The binder, an antibody Fv, covers a surface of the acyl carrier protein from Methylobacterium indicum that runs from a helix bearing hydrophobic and acidic side chains, across a loop of mixed charge, to a helix near the C-terminus.

Target sequence: MSKTSSPDASTSGPAGPERAYIEGGVAAAIRKVKPSLAATDFERGTRFDDLEISSLELITIVFEIEDFFDIRIVDRNLDDLHSYGHACDVVGRLLAAGSASGAGPAA

Starting design: VH: EVQLQESGPSLVKPSQTLSLTCSVTGDSIRRYYWSWIRKFPGNKLEYMGYIQYGGITNYHPSLKSRISITRDTSKNQYYLQLNSVTTEDTATYYCARGNLAYWGQGTSVTVSS VL: DIVLTQSPATLSVTPGDSVSLSCRASQSIIIALHWYQQKSHESPRLLIKYASNLMSGIPSRFSGSGSGTDFTLSINSVETEDFGMYFCQQRFSDPDTFGGGTKLEIK

Computed backbone of the complex, before any changes:
């Protein structure tokens, strides 16, 4: 599929290893905040509502994502964070503007 | 290990532009985000702004009309430019990485006629 | 802007005393409160992130607590190397802001 066929083709999600890094980091942030999900596999469409994640937990997950990737989510788009996949897409857009590889800094 | 070092003038005249450089070793400035913070006389700290992945910046609203943070990834350096300085801009200026676990030594800047 | 009010401005103690430093936010910042130490002629050092997460390499006599608007940094049995300035910082909402600081000094 051509990456030039849509409005966001130049900023489409990360490829290969970068995608796995983002997916792993977002999943780790969720599990750190809600340990009951430690064995849960997340799919792009997995909604936070379906995981029984409260609003307070979601805000805390955002903080963990920012910490893991050492990024700043400007203008906090929490109303737009409905699913695991959307959270990964937000991180991917911030990292796609630069070179992203390997793990971020350890805690 | 990551190290940050500020450099630039220690004295700037009012109405001039303050220009500082942060030189980074031990990490690539393409990764993370990179901040400027200043400490005024009287021990007040102010977070001035940052530059992150892809050159994206965010600035303290009170400085937005006169601040610029830029980078040169080939030199592994990022820069502060503060236009139209006044004596109120006298401070120690720090560069720092991301979640602020790493800071430069700081550089003292006096704005005086 | 979120205002952080630190108290007391100065705290005079004898080594071995246990102390608590207060930081109060003008609105809820959930747990997005971070503590720094700055000794004379040094750069700030991050002690605690997200209200209670002690940074690696920081002595266990330091601890943080609180959520919402009221936060506390506790030092059990102050040591001579602990004297200096302590700042809180919020990273909940742009612009990031710092408290005015608490000076911990020898009595």
């Amino acid at each position: 599929m051509s990456k030039t066929s849509s409005p966001d083709a130049s900023t489409s999600g990360p490829a290969g290893p970068e995608r796995a890094y983002i997916e792993g980091g977002v999943a780790a942030a969720i599990r750190k905040v809600k340990p009951s999900l430690a064995a849960t596999d997340f799919e792009r469409g997995t909604r936070f509502d379906d995981l029984e994640i409260s609003s307070l937990e979601l805000i805390t997950i955002v903080f963990e994502i920012e910490d893991f990737f050492d990024i700043r989510i400007v203008d906090r788009n929490l109303d737009d964070l409905h699913s695991y996949g959307h959270a990964c897409d937000v991180v991917g857009r911030l990292l796609a503007a630069g070179s992203a590889s390997g793990a971020g800094p350890a805690a | 290990e990551v190290q940050l070092q500020e450099s630039g003038p220690s004295l700037v005249k009012p109405s001039q532009t303050l220009s500082l450089t942060c030189s980074v070793t031990g990490d690539s400035i393409r990764r993370y985000y990179w901040s400027w913070i200043r400490k005024f006389p009287g021990n007040k700290l102010e977070y001035m702004g940052y530059i992150q992945y892809g050159g994206i910046t965010n600035y303290h609203p009170s400085l937005k009309s006169r601040i610029s943070i830029t980078r040169d990834t080939s030199k592994n350096q990022y820069y502060l430019q503060l236009n139209s300085v006044t004596t109120e801009d006298t401070a120690t200026y720090y560069c720092a990485r991301g979640n602020l676990a790493y800071w430069g030594q700081g550089t003292s800047v006096t704005v005086s006629s | 802007d979120i205002v952080l009010t630190q108290s007391p401005a100065t705290l005079s103690v004898t080594p071995g005393d246990s102390v608590s430093l207060s930081c109060r936010a003008s609105q809820s910042i959930i747990i997005a409160l971070h503590w720094y130490q700055q000794k004379s002629h040094e750069s700030p050092r991050l002690l605690i992130k997200y209200a209670s997460n002690l940074m690696s390499g920081i002595p266990s006599r330091f601890s943080g607590s609180g959520s919402g608007t009221d936060f506390t940094l506790s030092i059990n049995s102050v040591e001579t190397e602990d004297f200096g300035m302590y700042f809180c910082q919020q990273r909940f909402s742009d612009p990031d802001t710092f408290g005015g600081g608490t000076k911990l000094e020898i009595k």

All structures and outcomes here come from computational prediction, not from measurement. Binder residues are marked HC (heavy chain) or LC (light chain), unmarked residues belong to the target, and numbering is sequential along each chain. Each design is made from the baseline, the best design so far, and compared with it.

## Design 1: HC 54

Mutating G to D at HC position 54, in CDR-H2, has an essentially neutral predicted effect. The glycine only brushes target A97 and G98, and the aspartate finds no stable partner. The pose shifts, bringing LC I30 against F63 while HC Q52 loses its hydrogen bond to the R72 backbone, changes that may offset each other. The mutation is not kept.

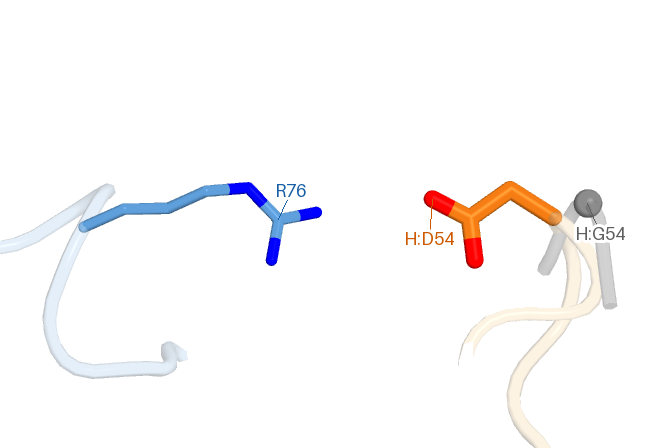
G to D at HC 54 near target R76, with the old binder laid onto the new pose, the old side chain in gray, the new in orange and the target in blue. Each close-up shows one of several predicted models, with close polar atoms joined by dashes; the text goes by what most predictions agree on, which may be fewer bonds.

## Design 2: HC 50, HC 56 and LC 49

This design combines Y to M at HC position 50, I to F at HC position 56 and K to R at LC position 49, and the predicted effect is negative. In the baseline, HC Y50 of CDR-H2 lies against R72, the framework residue LC K49 forms a salt bridge with D67, and HC I56 has no lasting contact. The variant cannot be placed reliably on the target, so the cause is unresolved, and the baseline stands.

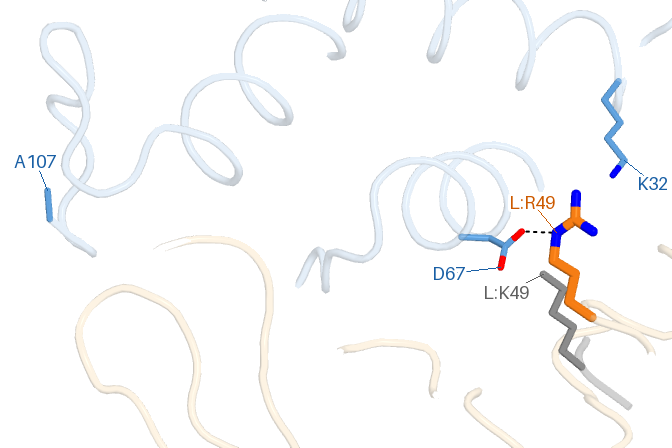
K to R at LC 49, with target K32, D67 and A107.

## Design 3: LC 31

I to K at LC position 31, in CDR-L1, leaves the prediction about level. The isoleucine rests on T60, whereas the lysine holds no consistent contact, which suggests that this packing contributes little. The baseline keeps isoleucine.

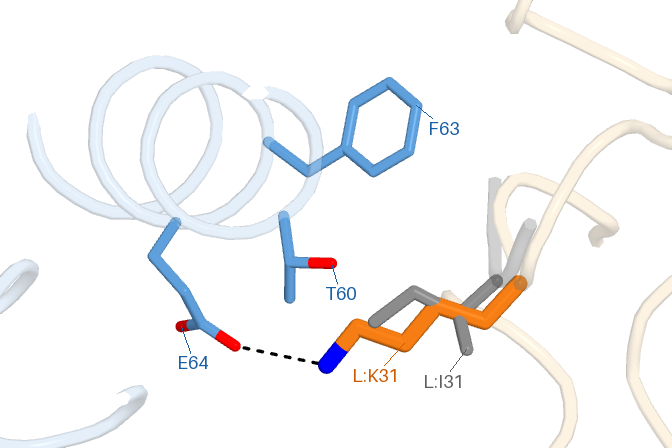
I to K at LC 31, with target T60, F63 and E64.

## Design 4: LC 91

For R to E at LC position 91, in CDR-L3, the predicted effect is strongly negative. The arginine sits close to the like charge of R72 and uses its backbone to hydrogen-bond with R76. Reversing the charge looks attractive on paper, yet it yields no dependable model of the complex. The contacts do not explain this, and the mutation is dropped.

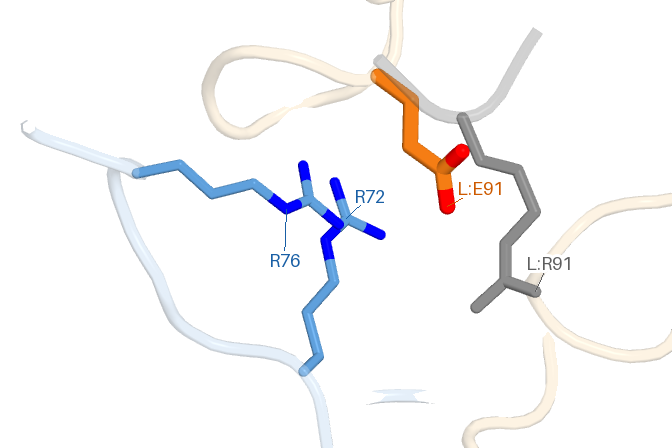
R to E at LC 91, with target R72 and R76.

## Design 5: HC 52, LC 94 and LC 96

Q to L at HC position 52, D to K at LC position 94 and D to I at LC position 96 together have a large negative predicted effect. All three original residues engage R72: the glutamine bonds to its backbone, and the CDR-L3 aspartates form salt bridges with it. No convincing binding mode emerges, plausibly because R72 loses these polar partners and meets another positive charge. None of the mutations is kept.

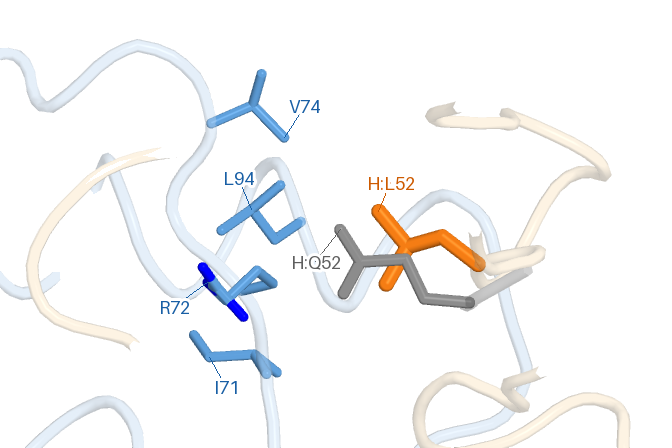
Q to L at HC 52, with the variant laid onto the earlier pose beside target I71, R72, V74 and L94.

## Design 6: HC 31, LC 92 and LC 96

With R to K at HC position 31, F to V at LC position 92 and D to R at LC position 96, the predicted effect is negative. HC R31 has no regular partner in the baseline, but LC F92 packs against F63 and LC D96 pairs with R72. The new pose is uncertain. Valine may be too small to cover F63, and arginine may repel R72, though neither is tested alone. The baseline is unchanged.

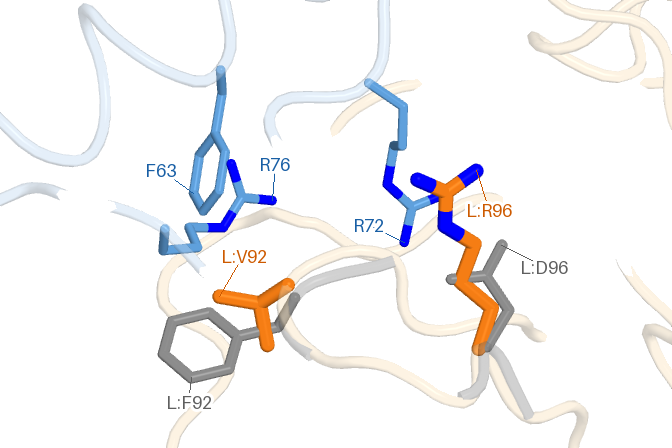
D to R at LC 96 and F to V at LC 92, with the variant laid onto the earlier pose beside target F63, R72 and R76.

## Design 7: HC 31, LC 31 and LC 49

The mutations are R to S at HC position 31, I to P at LC position 31 and K to Q at LC position 49. Their predicted effect is sharply negative, and they are discarded. With no trustworthy pose, the reasons can only be inferred: glutamine cannot preserve the salt bridge from LC K49 to D67, and proline may distort CDR-L1 where it meets T60.

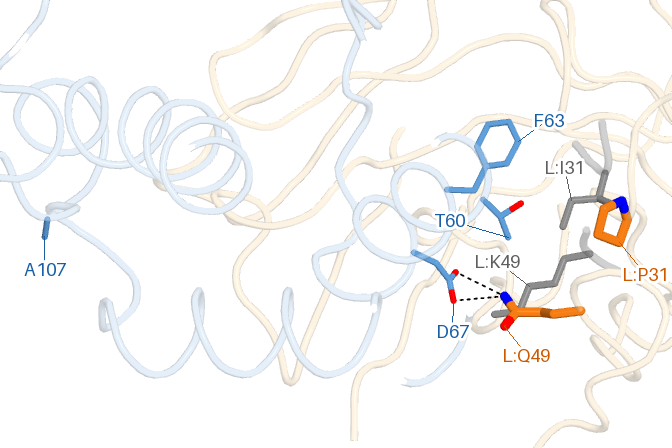
K to Q at LC 49 and I to P at LC 31, with target T60, F63 and D67.

## Design 8: HC 33 and HC 53

Y to W at HC position 33 and Y to M at HC position 53 give a positive predicted effect. In CDR-H1, tryptophan retains the tyrosine's packing against D70, I71 and R72 and adds a hydrogen bond to D70. In CDR-H2, methionine keeps the contacts with L95 and G98 and also reaches I71 and L94, so a flexible nonpolar chain may suit this hydrophobic patch. HC N99 also settles against D70. Either mutation could be responsible, and both enter the new baseline.

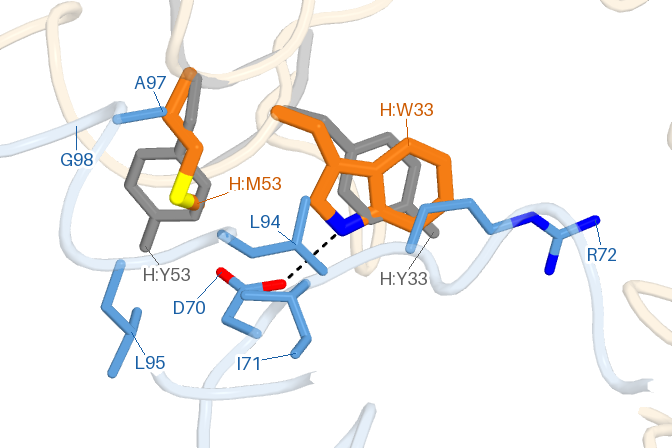
Y to M at HC 53 and Y to W at HC 33, with target D70, I71, R72, L94, L95 and G98.

## Design 9: LC 49, LC 91 and LC 96

Here the LC takes K to D at position 49, R to H at position 91 and D to E at position 96, with a strongly negative predicted effect. In the baseline, LC K49 pairs with D67 and LC D96 with R72, while LC R91 just grazes R72 and R76. The variant has no well-defined placement. An acid facing D67 is a likely liability, although the other mutations may contribute. All are set aside.

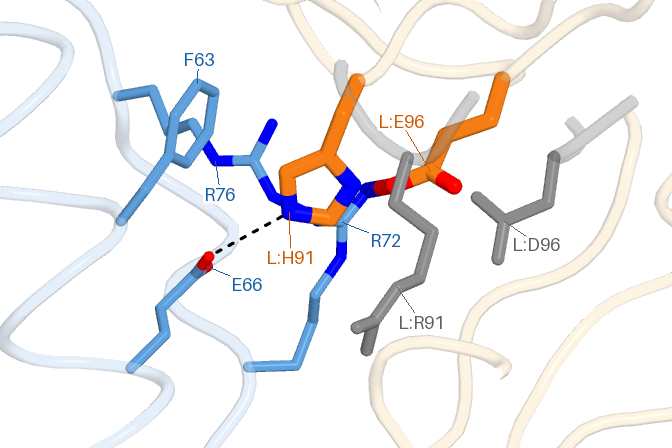
R to H at LC 91 and D to E at LC 96, with target F63, E66, R72 and R76.

## Design 10: HC 32

Y to H at HC position 32, in CDR-H1, comes out negative in the prediction. Histidine packs against D70 as tyrosine does, and even adds a hydrogen bond to it. That bond may not make up for the smaller ring, or for LC R91 again lying close to the like charge of R72. Tyrosine stays.

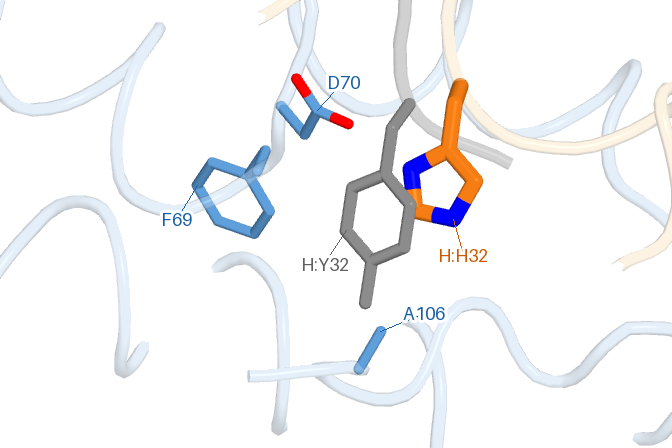
Y to H at HC 32, with target F69, D70 and A106.

## Design 11: LC 31

On the current baseline, I to K at LC position 31 has no appreciable predicted effect. Glancing contacts with T60 and F63 give way to a salt bridge with E64, while HC N99 loses its packing against D70. The new ion pair may gain little because it competes with water. The mutation is not carried forward.

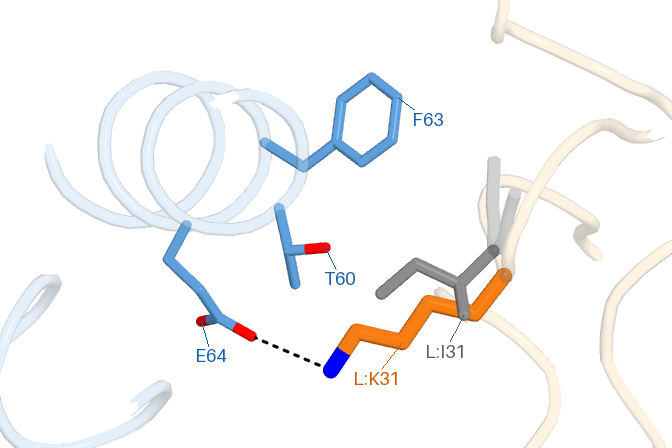
I to K at LC 31, beside target T60, F63 and E64.

## Design 12: HC 50

Changing Y to N at HC position 50 produces a large negative predicted effect. The tyrosine lies against R72, and with asparagine the complex is no longer modelled with confidence. An aromatic ring offers arginine a broad face for stacking, and its loss could also account for the result with methionine in design 2. The baseline retains tyrosine.

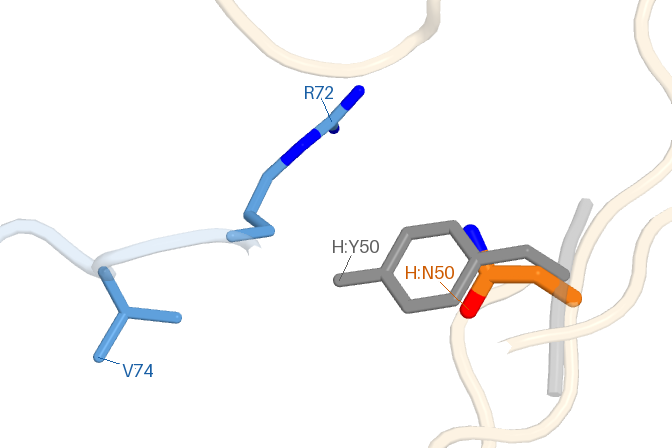
Y to N at HC 50, with target R72 and V74.

## Design 13: HC 33 and HC 99

When W to Q at HC position 33 accompanies N to K at HC position 99, the predicted effect is negative. Glutamine only skims D70 and R72, giving up the tryptophan's packing and hydrogen bond. In CDR-H3, lysine trades the asparagine's packing against D70 for a backbone hydrogen bond to it and a salt bridge with D67. LC R91 also comes close to R72. The lost aromatic surface probably outweighs the added ion pair, and neither mutation is kept.

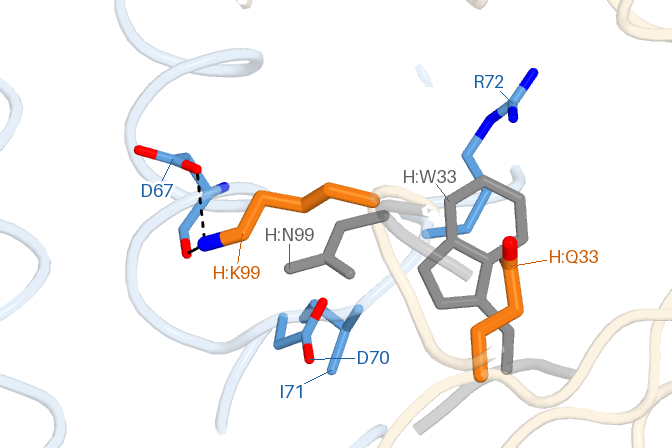
W to Q at HC 33 and N to K at HC 99, with target D67, D70, I71 and R72.

## Design 14: HC 54

G to D at HC position 54 is now made on the baseline from design 8, and the predicted effect is positive. Faint contact with A97 and G98 becomes faint contact with L94 and A97, which explains little. Elsewhere, HC R31 gains a hydrogen bond to the F69 backbone, while HC M53 stops packing against L95 and HC N99 against D70. The same mutation is neutral in design 1, so its value appears to depend on context, perhaps on the neighbouring methionine. This design becomes the baseline.

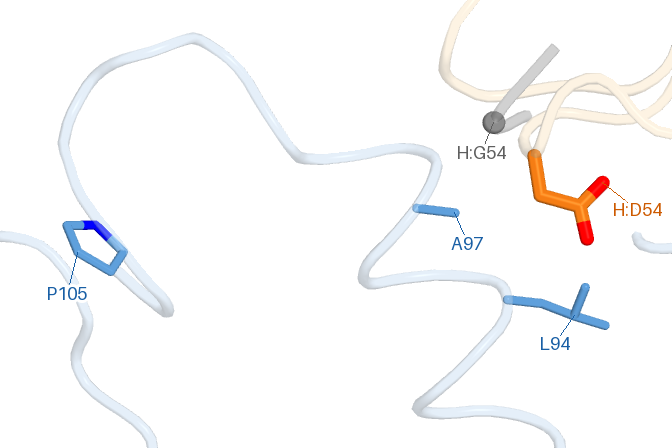
G to D at HC 54, with target L94, A97 and P105.

## Design 15: HC 33, LC 31 and LC 94

W to Y at HC position 33, I to K at LC position 31 and D to N at LC position 94 jointly have a positive predicted effect. The restored tyrosine packs along D70, I71 and R72 without the tryptophan's hydrogen bond. The lysine has no persistent partner, and the asparagine gives up a salt bridge with R72 for a light touch on D75.

The gains appear at other positions: HC Y50 hydrogen-bonds to D75, HC M53 regains L95 and HC D54 packs against L94. These may outweigh the lost contacts of HC R31 with F69, HC Q52 packing with R72, and LC I30 with I59. No single mutation can be credited, and all are carried forward.

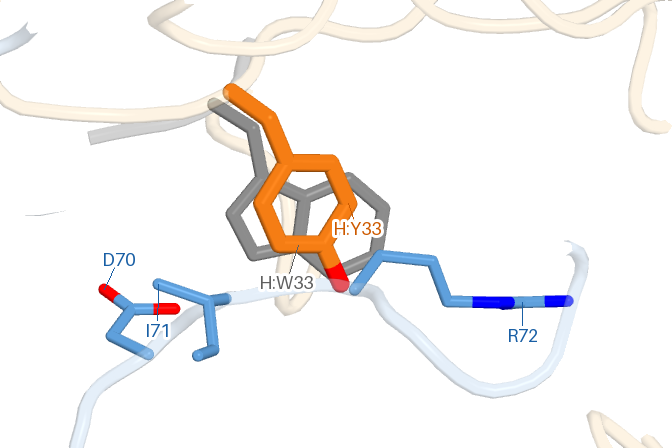
W to Y at HC 33, with target D70, I71 and R72.

## The resulting binder

Design 15 is the best overall, and its predicted effect relative to the start is strongly positive. It carries Y to M at HC position 53, G to D at HC position 54, I to K at LC position 31 and D to N at LC position 94.

Final design: VH: EVQLQESGPSLVKPSQTLSLTCSVTGDSIRRYYWSWIRKFPGNKLEYMGYIQMDGITNYHPSLKSRISITRDTSKNQYYLQLNSVTTEDTATYYCARGNLAYWGQGTSVTVSS VL: DIVLTQSPATLSVTPGDSVSLSCRASQSIIKALHWYQQKSHESPRLLIKYASNLMSGIPSRFSGSGSGTDFTLSINSVETEDFGMYFCQQRFSNPDTFGGGTKLEIK

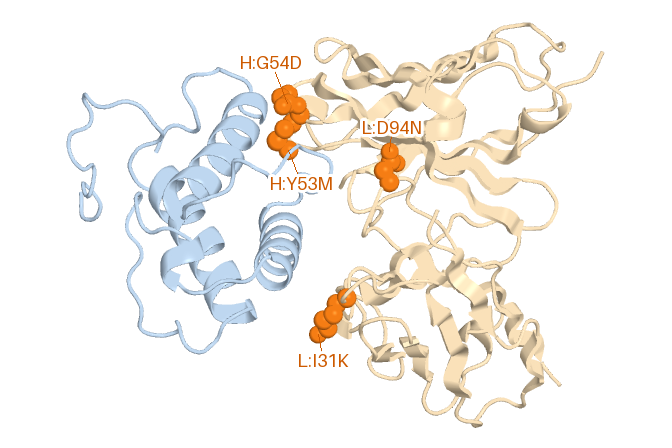
The whole final complex, with the target in pale blue, the binder in pale orange and side chains that differ from the start as orange spheres.

## What this target wants

The predictions favor aromatic side chains against the target loop from D70 to R72: tyrosine at HC 32 and HC 50, and tyrosine or tryptophan at HC 33. HC Q52 adds a hydrogen bond to the loop's backbone. Nonpolar patches lie on either side, with HC M53 covering I71, L94 and L95, and LC A32, LC Y50 and LC F92 gathering around F63.

Complementary charges complete the confidently modelled final interface, pairing LC K49 with D67, HC R97 with D70, LC D96 with R72 and HC D54 with R76. LC 31 accepts isoleucine or lysine, and LC 94 can do without its charge, at least in the final context.

The predictions disfavor shrinking the aromatics on the loop or placing glutamate at LC 91. Every design that alters LC K49 or LC D96 also fares worse, though always alongside other mutations. An extra hydrogen bond or salt bridge does not by itself ensure better predicted binding, particularly when packing is lost in exchange.